The target is a YlbF family regulator from unclassified Bacillota, possibly a single domain of the protein.

Target sequence: MDDLQNQTVEFVEQIKKSDVYINFLQSKKNLALKPNLSAQFDEFRKSCFEIQLGHNYGYYNCYEQLVNLKNANDELLSHSLVKEFMEDEIKMTKLIWEIFNHLVEEIEFDVDFLE

Starting binder sequence: PTEEQEDTAAVLISVMPDALGILVRRLVRSPSDEAAEELMDLIRVKERIVAELVEATGGDTSGYEEHLETLRQALRNAALLVRMYRRARRAERQ

Structure prediction before any mutation:
Amino acid sequence: MDDLQNQTVEFVEQIKKSDVYINFLQSKKNLALKPNLSAQFDEFRKSCFEIQLGHNYGYYNCYEQLVNLKNANDELLSHSLVKEFMEDEIKMTKLIWEIFNHLVEEIEFDVDFLE
Amino acid sequence: PTEEQEDTAAVLISVMPDALGILVRRLVRSPSDEAAEELMDLIRVKERIVAELVEATGGDTSGYEEHLETLRQALRNAALLVRMYRRARRAERQ
């Protein structure tokens, strides 16, 4: 098991050498170098988060609230640094979930028995 | 669908993974029935939002298909994580 743990650490290091990860870190850093822009984007993300966790009124208003929030922030979301970060973040998300799927599929972990 | 409708869908899909990732990390780092239920509630909310996105573009997802598939994969995997937690939890009680 210590050997498997070491191999897992080495695997993570290979992910960190990928273009997807490097681009994500660079766009994150570039956005962070613009404090006012970064703060506006952070507030937008926090508002998106709060809307999606809109307890007790469920899903009826979440879509409309997100559309309204997006429309109120069109200028922010059109900024190249914001667009580059969002694009790179989704690519990282895709990579992580693809790795998760591969592990589940290759080890034949049966998670569909409830279907 | 209009270009504006497709752009709105892509933006909304792009901002959804943050909340999912946060709750997934909470469940992984501090497993609990409460964390699992909160993640399931979020999954249900996101599935509803996706349904509204798809309806708003008349069922034509070609303008944001890659973003949509990424989100759907993330939702499936988050639901899988909840099922794995609940299975392990039941085994501990027995």

All structures and outcomes described here are computed predictions, and none has been measured in an experiment.

## Mutant 1: positions 52, 73 and 77

The starting binder is the first template, and it receives three substitutions: Glu52 to Gln in helix 2, and Gln73 to Leu and Asn77 to Gly in helix 3. Glu52 rests on target Tyr63, and Gln73 on target Trp97 and Asn101. Asn77 lies against target Trp97 and Phe100 and hydrogen-bonds to the Trp97 backbone.

The predicted binding outcome, compared with the template, is a gain, and this mutant becomes the new template. Binder Gln52 keeps Tyr63, Leu73 meets target Glu98 and makes a backbone hydrogen bond to Asn101, and Gly77 only grazes the target. Elsewhere, binder Leu23 reaches target Leu53 and binder His67 hydrogen-bonds to target Glu87. Removing a polar side chain beside the aromatic rings may let helix 3 settle better, but no single substitution can take the credit.

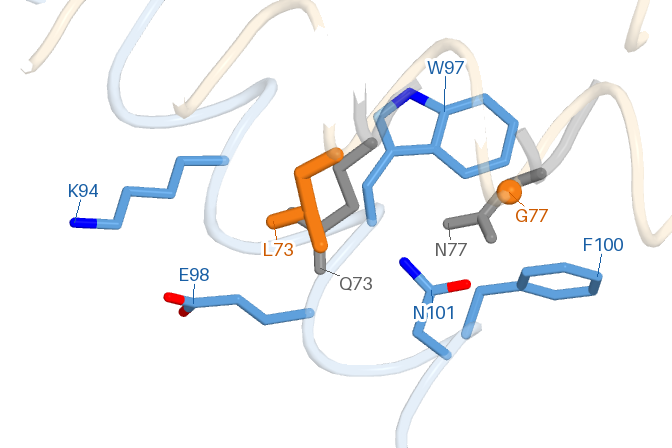
Gln73 to Leu and Asn77 to Gly near target Trp97, Glu98, Phe100 and Asn101, with old side chains in gray, new ones in orange and target residues in blue. In every panel, a dashed line is a polar contact in that particular model; the description keeps to bonds found in a majority of the models.

## Mutant 2: position 46

Lys46 to Gln changes a helix 2 residue that hydrogen-bonds to target Gln52.

Engineered into the template, the substitution is predicted to tighten binding greatly, and it is carried forward. Gln46 keeps the hydrogen bond. In helix 1, Asp7 gains a salt bridge to target Lys70, and Thr8 and Val11 reach target Val67 and Leu77, while Leu12 loses Tyr63. A neutral amide probably serves the same partner without the cost of partly burying a charge, though the contacts alone do not explain so large an effect.

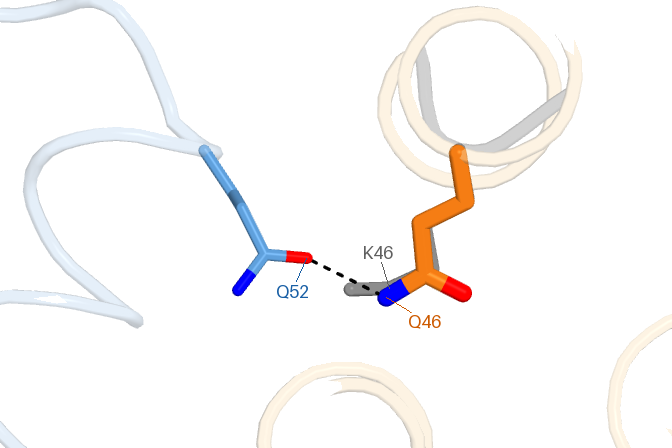
Lys46 to Gln beside target Gln52.

## Mutant 3: positions 7, 14 and 76

This mutant combines Asp7 to Leu and Ser14 to Thr in helix 1 with Arg76 to His in helix 3. Asp7 and Arg76 form salt bridges with target Lys70 and Glu105, respectively, and Ser14 brushes target Met86 and Ile90.

The short version: likely no change in predicted binding, so the template stays. Leu7 hardly reaches Lys70, Thr14 sits more fully against Met86 and Ile90, and His76 touches target Asn101 and hydrogen-bonds to Glu105. The added packing may offset the lost salt bridges, or each change may matter little.

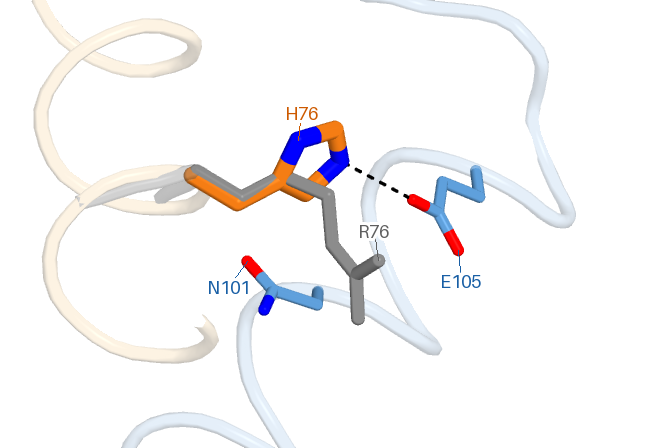
Arg76 to His beside target Asn101 and Glu105.

## Mutant 4: position 90

Arg90 to Ala shortens a residue near the end of helix 3 that only skims target Glu115.

Following the substitution, the modelled complex is about equally stable, and the template is kept. Ala90 has no lasting contact with the target. A fleeting approach between opposite charges at the chain ends is probably worth little, since water competes for both.

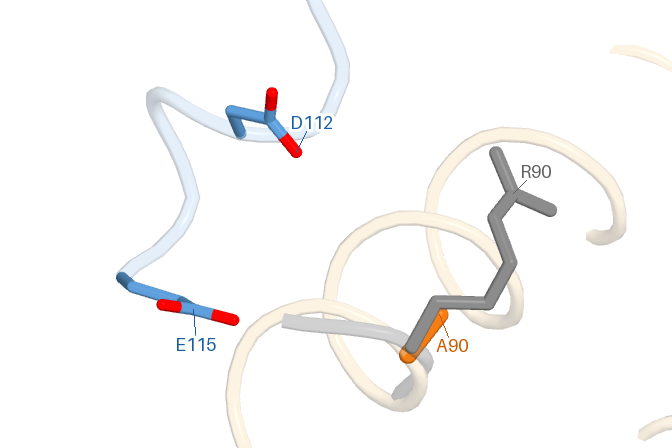
Arg90 to Ala near target Asp112 and Glu115.

## Mutant 5: position 76

Arg76 to Lys alters the helix 3 side chain that pairs with target Glu105.

Against the template, the predicted outcome is a wash, and Arg76 stays. Lys76 retains the salt bridge and also lies against target Asn101. Arginine, lysine and the earlier histidine can all donate a hydrogen bond to Glu105, which may be why the site tolerates each.

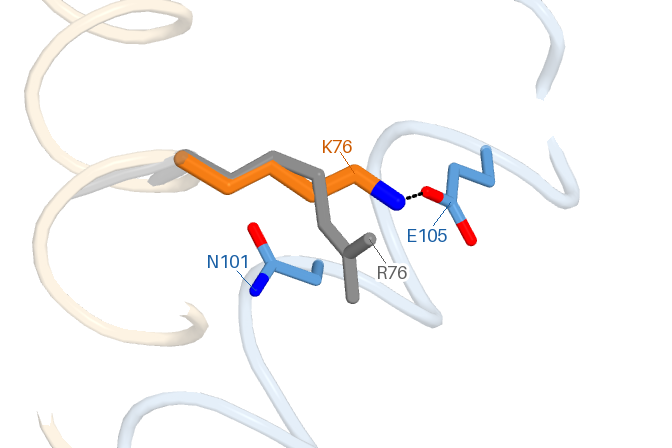
Arg76 to Lys beside target Asn101 and Glu105.

## Mutant 6: position 87

Arg87 to Ala trims a side chain late in helix 3 that leans on target Asp110.

The substitution is predicted to preserve binding, and it is not adopted. Ala87 no longer holds any contact with the target. The arginine's contact with this loop therefore seems to contribute little.

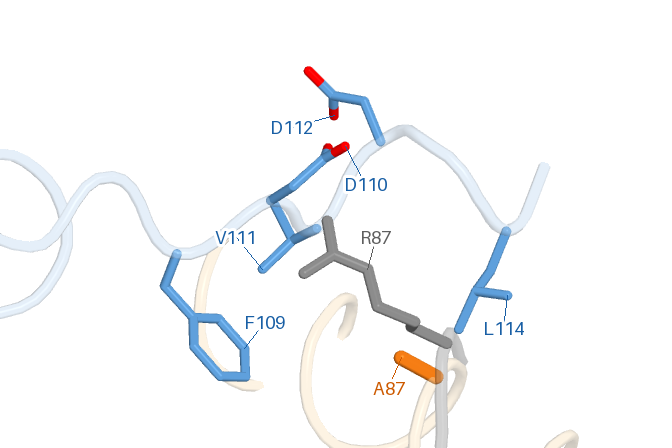
Arg87 to Ala near target Phe109 through Asp112 and Leu114.

## Mutant 7: position 53

Binder Leu53, in helix 2, lies against target Tyr63, and the substitution is Leu53 to Met.

In short, predicted binding is likely unchanged, and the template keeps its leucine. Met53 covers the same ring, while binder Ser14 and Arg90 pick up target Met86 and Leu114. The tyrosine appears content with a hydrophobic neighbor of about this size, whatever its exact shape.

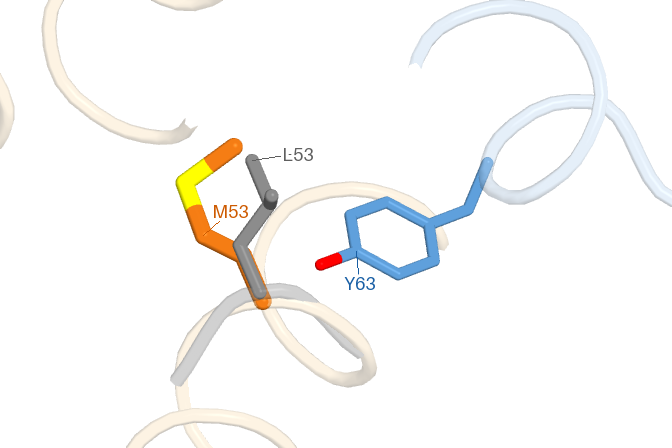
Binder Leu53 to Met against target Tyr63.

## Mutant 8: position 16

Met16 to Gln makes a helix 1 residue polar where it lightly touches target Gln52.

The modelled complex is as stable as before, so the template stands. Gln16 is just as marginal a contact and forms no hydrogen bond to the target, although a few contacts shift elsewhere. An amide probably needs to be well aimed at its partner to help, and proximity is not enough.

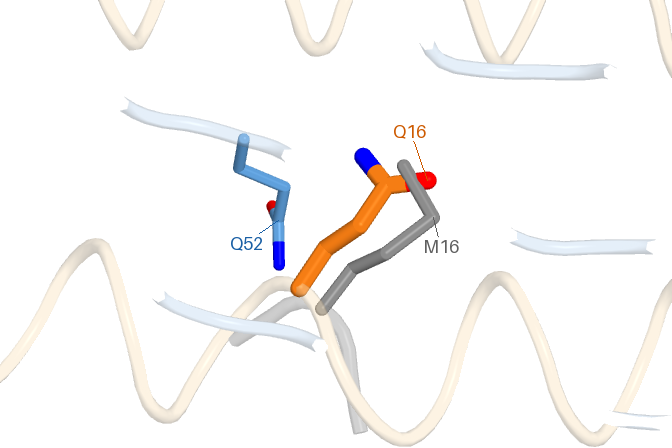
Met16 to Gln near target Gln52.

## Mutant 9: position 17

Pro17 to Leu replaces a proline within helix 1 that sits against target Thr93.

The computed binding outcome relative to the template is a gain, and this mutant takes over as the template. Leu17 keeps Thr93 and extends to target Ile90. Nearby, binder Val11 gains target Phe44, Leu12 regains Tyr63, and the Val15 backbone hydrogen-bonds to target Gln52, while some contacts with target Leu66, Val67 and Lys70 fade. Leucine likely covers more nonpolar surface. It also restores the backbone NH that proline lacks, which may let the helix seat more comfortably.

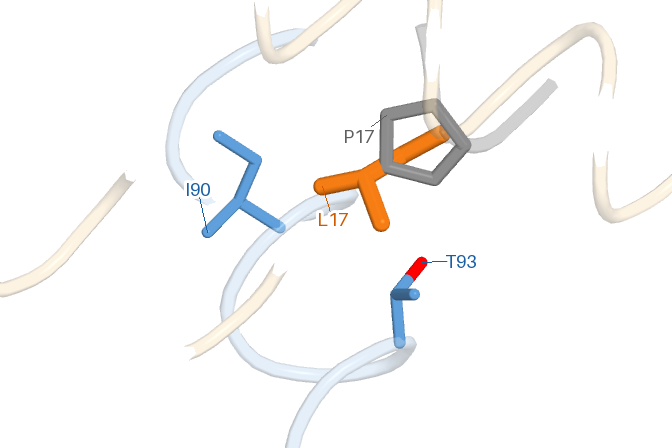
Pro17 to Leu against target Ile90 and Thr93.

## Mutant 10: position 87

Arg87 to Trp puts a large aromatic side chain in helix 3, where the template's arginine only grazes target Asp110.

The substitution leaves predicted binding much as it is and is not carried forward. Trp87 spreads over target Phe109, Phe113 and Leu114, and binder Leu81 reaches Trp97. This end of the target may be too mobile to reward extra packing, which would also fit the indifference to alanine here.

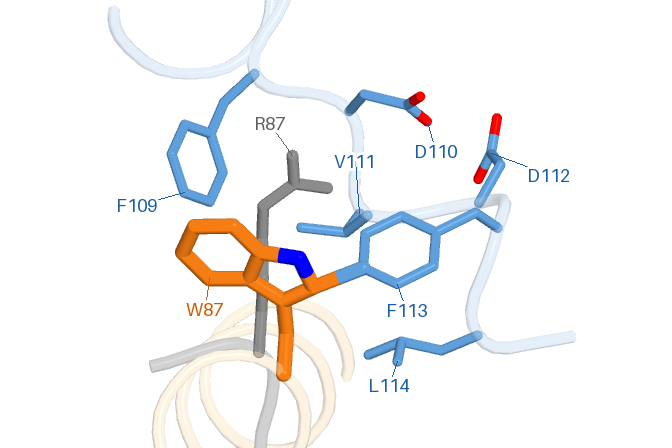
Arg87 to Trp beside target Phe109 through Leu114.

## Mutant 11: position 52

Binder Gln52 to Glu restores the starting residue at a helix 2 position that rests on target Tyr63.

The predicted verdict is likely no change, and glutamine remains in the template. Glu52 lies against Tyr63 in the same way, so the contact probably depends on the shared carbon stem more than on charge. This also suggests that the gain in mutant 1 owes more to its helix 3 pair.

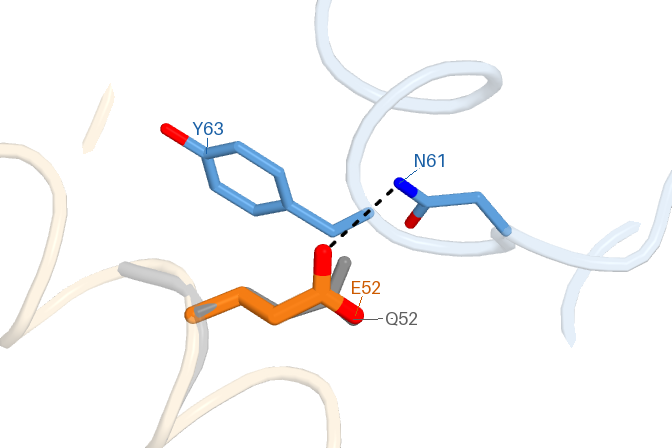
Binder Gln52 to Glu near target Asn61 and Tyr63.

## Mutant 12: position 11

Val11 to Trp enlarges a helix 1 residue that lies against target Phe44 and Lys70.

With this substitution the modelled complex is less stable, and Val11 is retained. Trp11 keeps both partners and also touches target Cys48, Leu66, Leu77 and Met86. The indole probably crowds a space suited to a small side chain, so touching more of the target need not mean fitting it better.

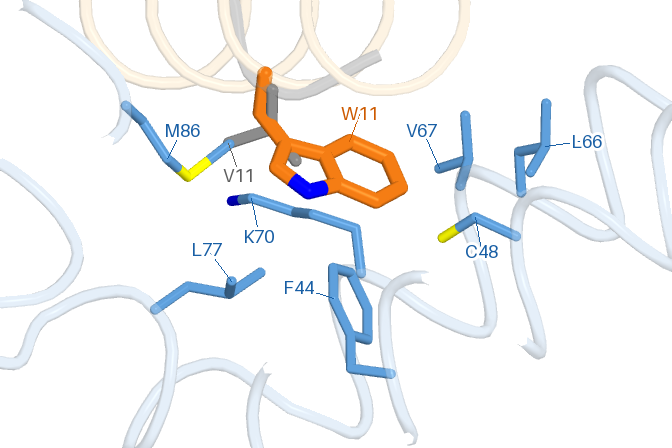
Val11 to Trp among target Phe44, Cys48, Leu66, Val67, Lys70, Leu77 and Met86.

## Mutant 13: position 15

Val15 to Ile adds a methylene group in helix 1, where the valine meets target Phe44 and Cys48 and its backbone hydrogen-bonds to target Gln52.

The predicted result is a draw with the template, which is unchanged. Ile15 keeps these interactions and adds target Leu66, while binder Leu12 loses Val67. The site seems to have room for slight growth, with one nonpolar contact traded for another.

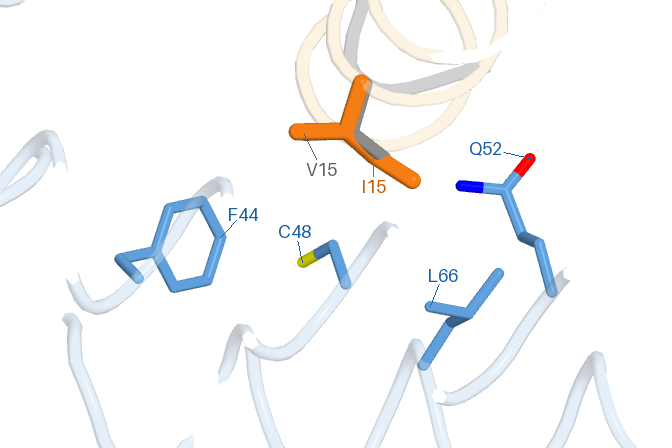
Val15 to Ile beside target Phe44, Cys48, Gln52 and Leu66.

## Mutant 14: positions 52, 78 and 84

Binder Gln52 to Trp in helix 2 comes with Ala78 to Tyr and Met84 to Leu in helix 3. Gln52 rests on target Tyr63, Ala78 skims Trp97, and Met84 lies against Phe109.

Built into the template, the set is predicted to loosen binding, and it is dropped. Trp52 spans target Tyr60 and Tyr63, Tyr78 presses on Trp97, and Leu84 keeps Phe109. Binder Val24 loses Trp97, and binder Glu69 pairs with target Lys94 but also nears the like-charged Glu98. The added bulk may disturb the existing fit, though the cause cannot be assigned to one substitution.

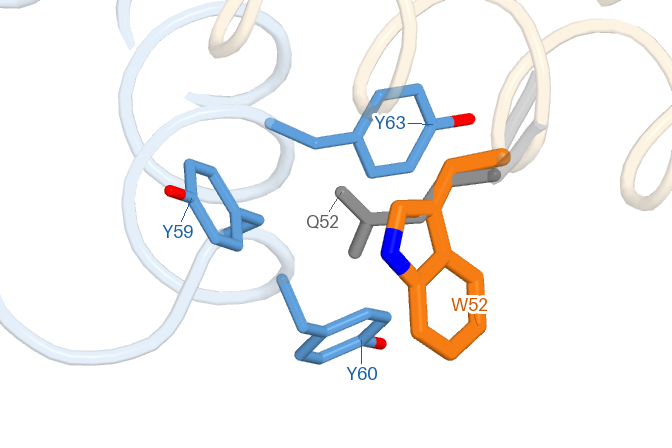
Binder Gln52 to Trp near target Tyr59, Tyr60 and Tyr63.

## Mutant 15: position 53

Binder Leu53 to Ile moves the branch point of a helix 2 side chain that covers target Tyr63.

Put briefly, predicted binding is likely the same, and the leucine stays. Ile53 keeps the ring contact, while the distant salt bridge from binder Glu66 to target Lys94 disappears. As with methionine, hydrophobic character seems to matter more here than shape.

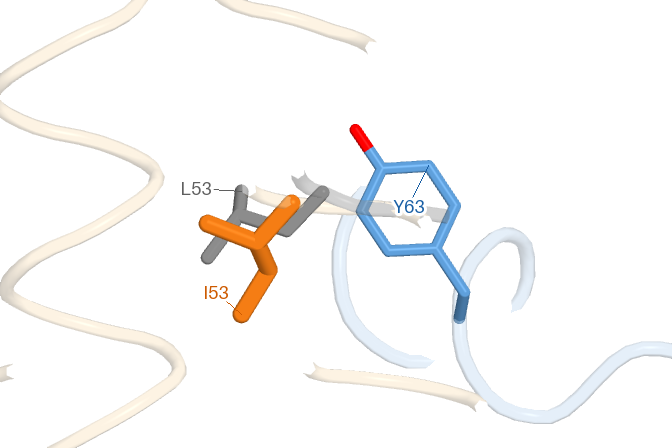
Binder Leu53 to Ile against target Tyr63.

## Mutant 16: position 56

Ala56 to Val enlarges a helix 2 residue that is only just within reach of target Tyr63.

The modelled complex is equally stable afterward, so the template holds. Val56 makes fuller contact with the ring, and binder Leu81 reaches Trp97. Binder residues 49, 52 and 53 already flank Tyr63, so further cover may add little.

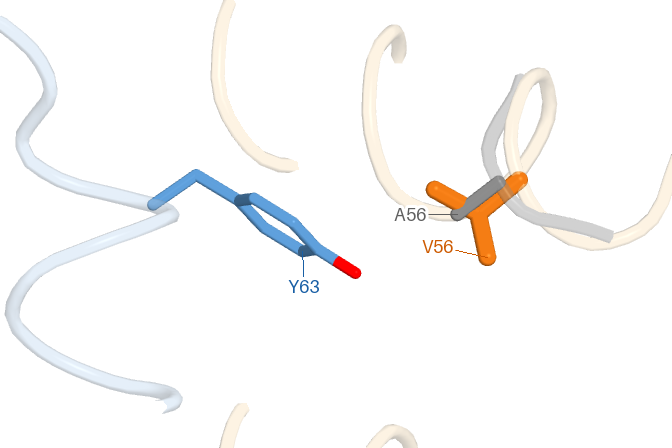
Ala56 to Val beside target Tyr63.

## Mutant 17: positions 24, 42 and 52

Val24 to Ile in helix 1 joins Leu42 to Phe and binder Gln52 to Glu in helix 2. The old residues lie against target Trp97, Gln52 and Tyr63, respectively.

Compared with the template, the predicted outcome is a loss, and none of these substitutions is kept. Each new residue retains its partner, and Phe42 adds target Leu53. However, the hydrogen bond from the Val15 backbone to target Gln52 is lost, as is the salt bridge from binder Glu66 to target Lys94. Glu52 is neutral on its own, which points toward the two larger side chains. Phe42 may crowd target Gln52, but it is not tested alone.

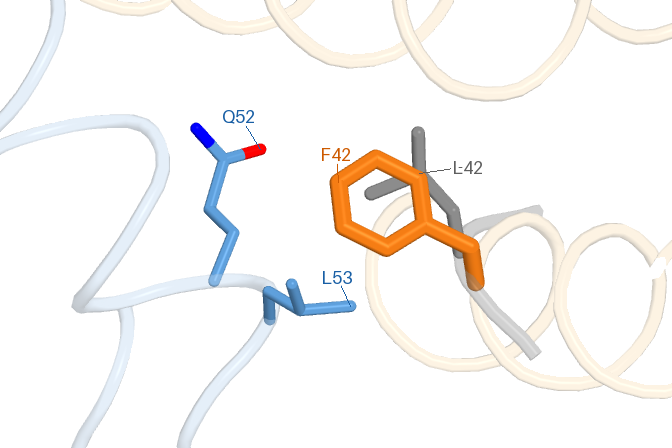
Leu42 to Phe beside target Gln52 and Leu53.

## Mutant 18: position 24

Val24 to Met lengthens a helix 1 side chain that touches target Trp97.

The substitution is predicted to maintain binding, and the template keeps its valine. Met24 meets the same ring and finds no new partner. Its flexibility probably lets it fit without improving the contact.

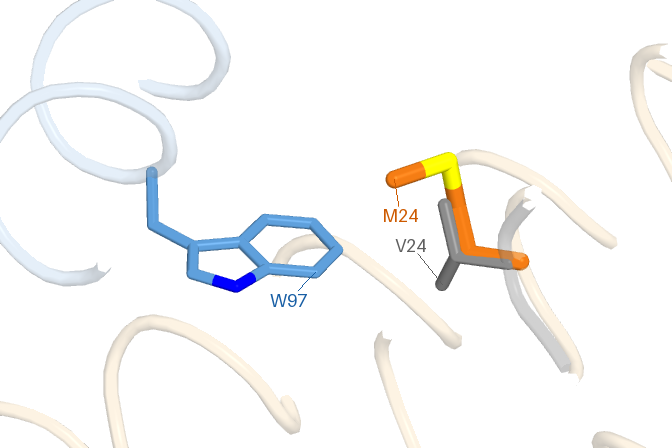
Val24 to Met against target Trp97.

## The resulting design

The best design is mutant 9, which carries Pro17 to Leu, Lys46 to Gln, Glu52 to Gln, Gln73 to Leu and Asn77 to Gly. It is predicted to bind far better than the starting binder, and its interface is modelled with confidence.

Final binder sequence: PTEEQEDTAAVLISVMLDALGILVRRLVRSPSDEAAEELMDLIRVQERIVAQLVEATGGDTSGYEEHLETLRLALRGAALLVRMYRRARRAERQ

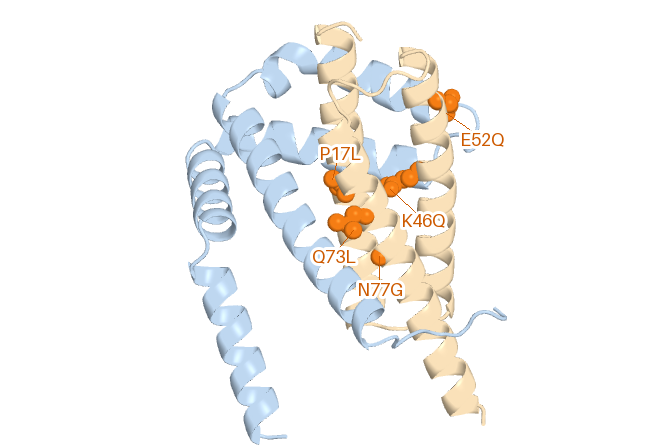
The whole final complex, with the target in pale blue, the binder in pale orange and the side chains that differ from the start as orange spheres.

## What this target wants

The predictions favor a largely hydrophobic interface made from modestly sized side chains. In helix 1, binder Val11 and Val15 meet target Phe44, Leu12 meets Tyr63, Leu66 and Val67, and Ala19, Ile22 and Leu23 cover Phe49. Leucine is favored over proline at position 17, facing target Ile90 and Thr93.

In helix 2, the clearest predicted preference is for neutral glutamine over lysine at position 46, hydrogen-bonded to target Gln52. Binder Ile49 and residues 52 and 53 flank target Tyr63, with glutamine or glutamate accepted at 52 and leucine, methionine or isoleucine at 53.

Helix 3 follows target Trp97, Phe100, Asn101 and Phe109, with Leu73 and Gly77 favored as part of a combination and Ala74, Leu80, Leu81 and Met84 supplying nonpolar contacts. Binder Asp7, Asp18, Glu66 and Arg76 pair with target Lys70, Arg45, Lys94 and Glu105, though the substitutions tried at 7 and 76 suggest some latitude. Changes at binder positions 16, 56, 87 and 90 bring no predicted benefit.

The predictions argue against tryptophan at position 11 and, less certainly, against the combinations that place aromatic residues at 42, 52 or 78. They favor matching each side chain's size and charge to its site over simply adding contacts.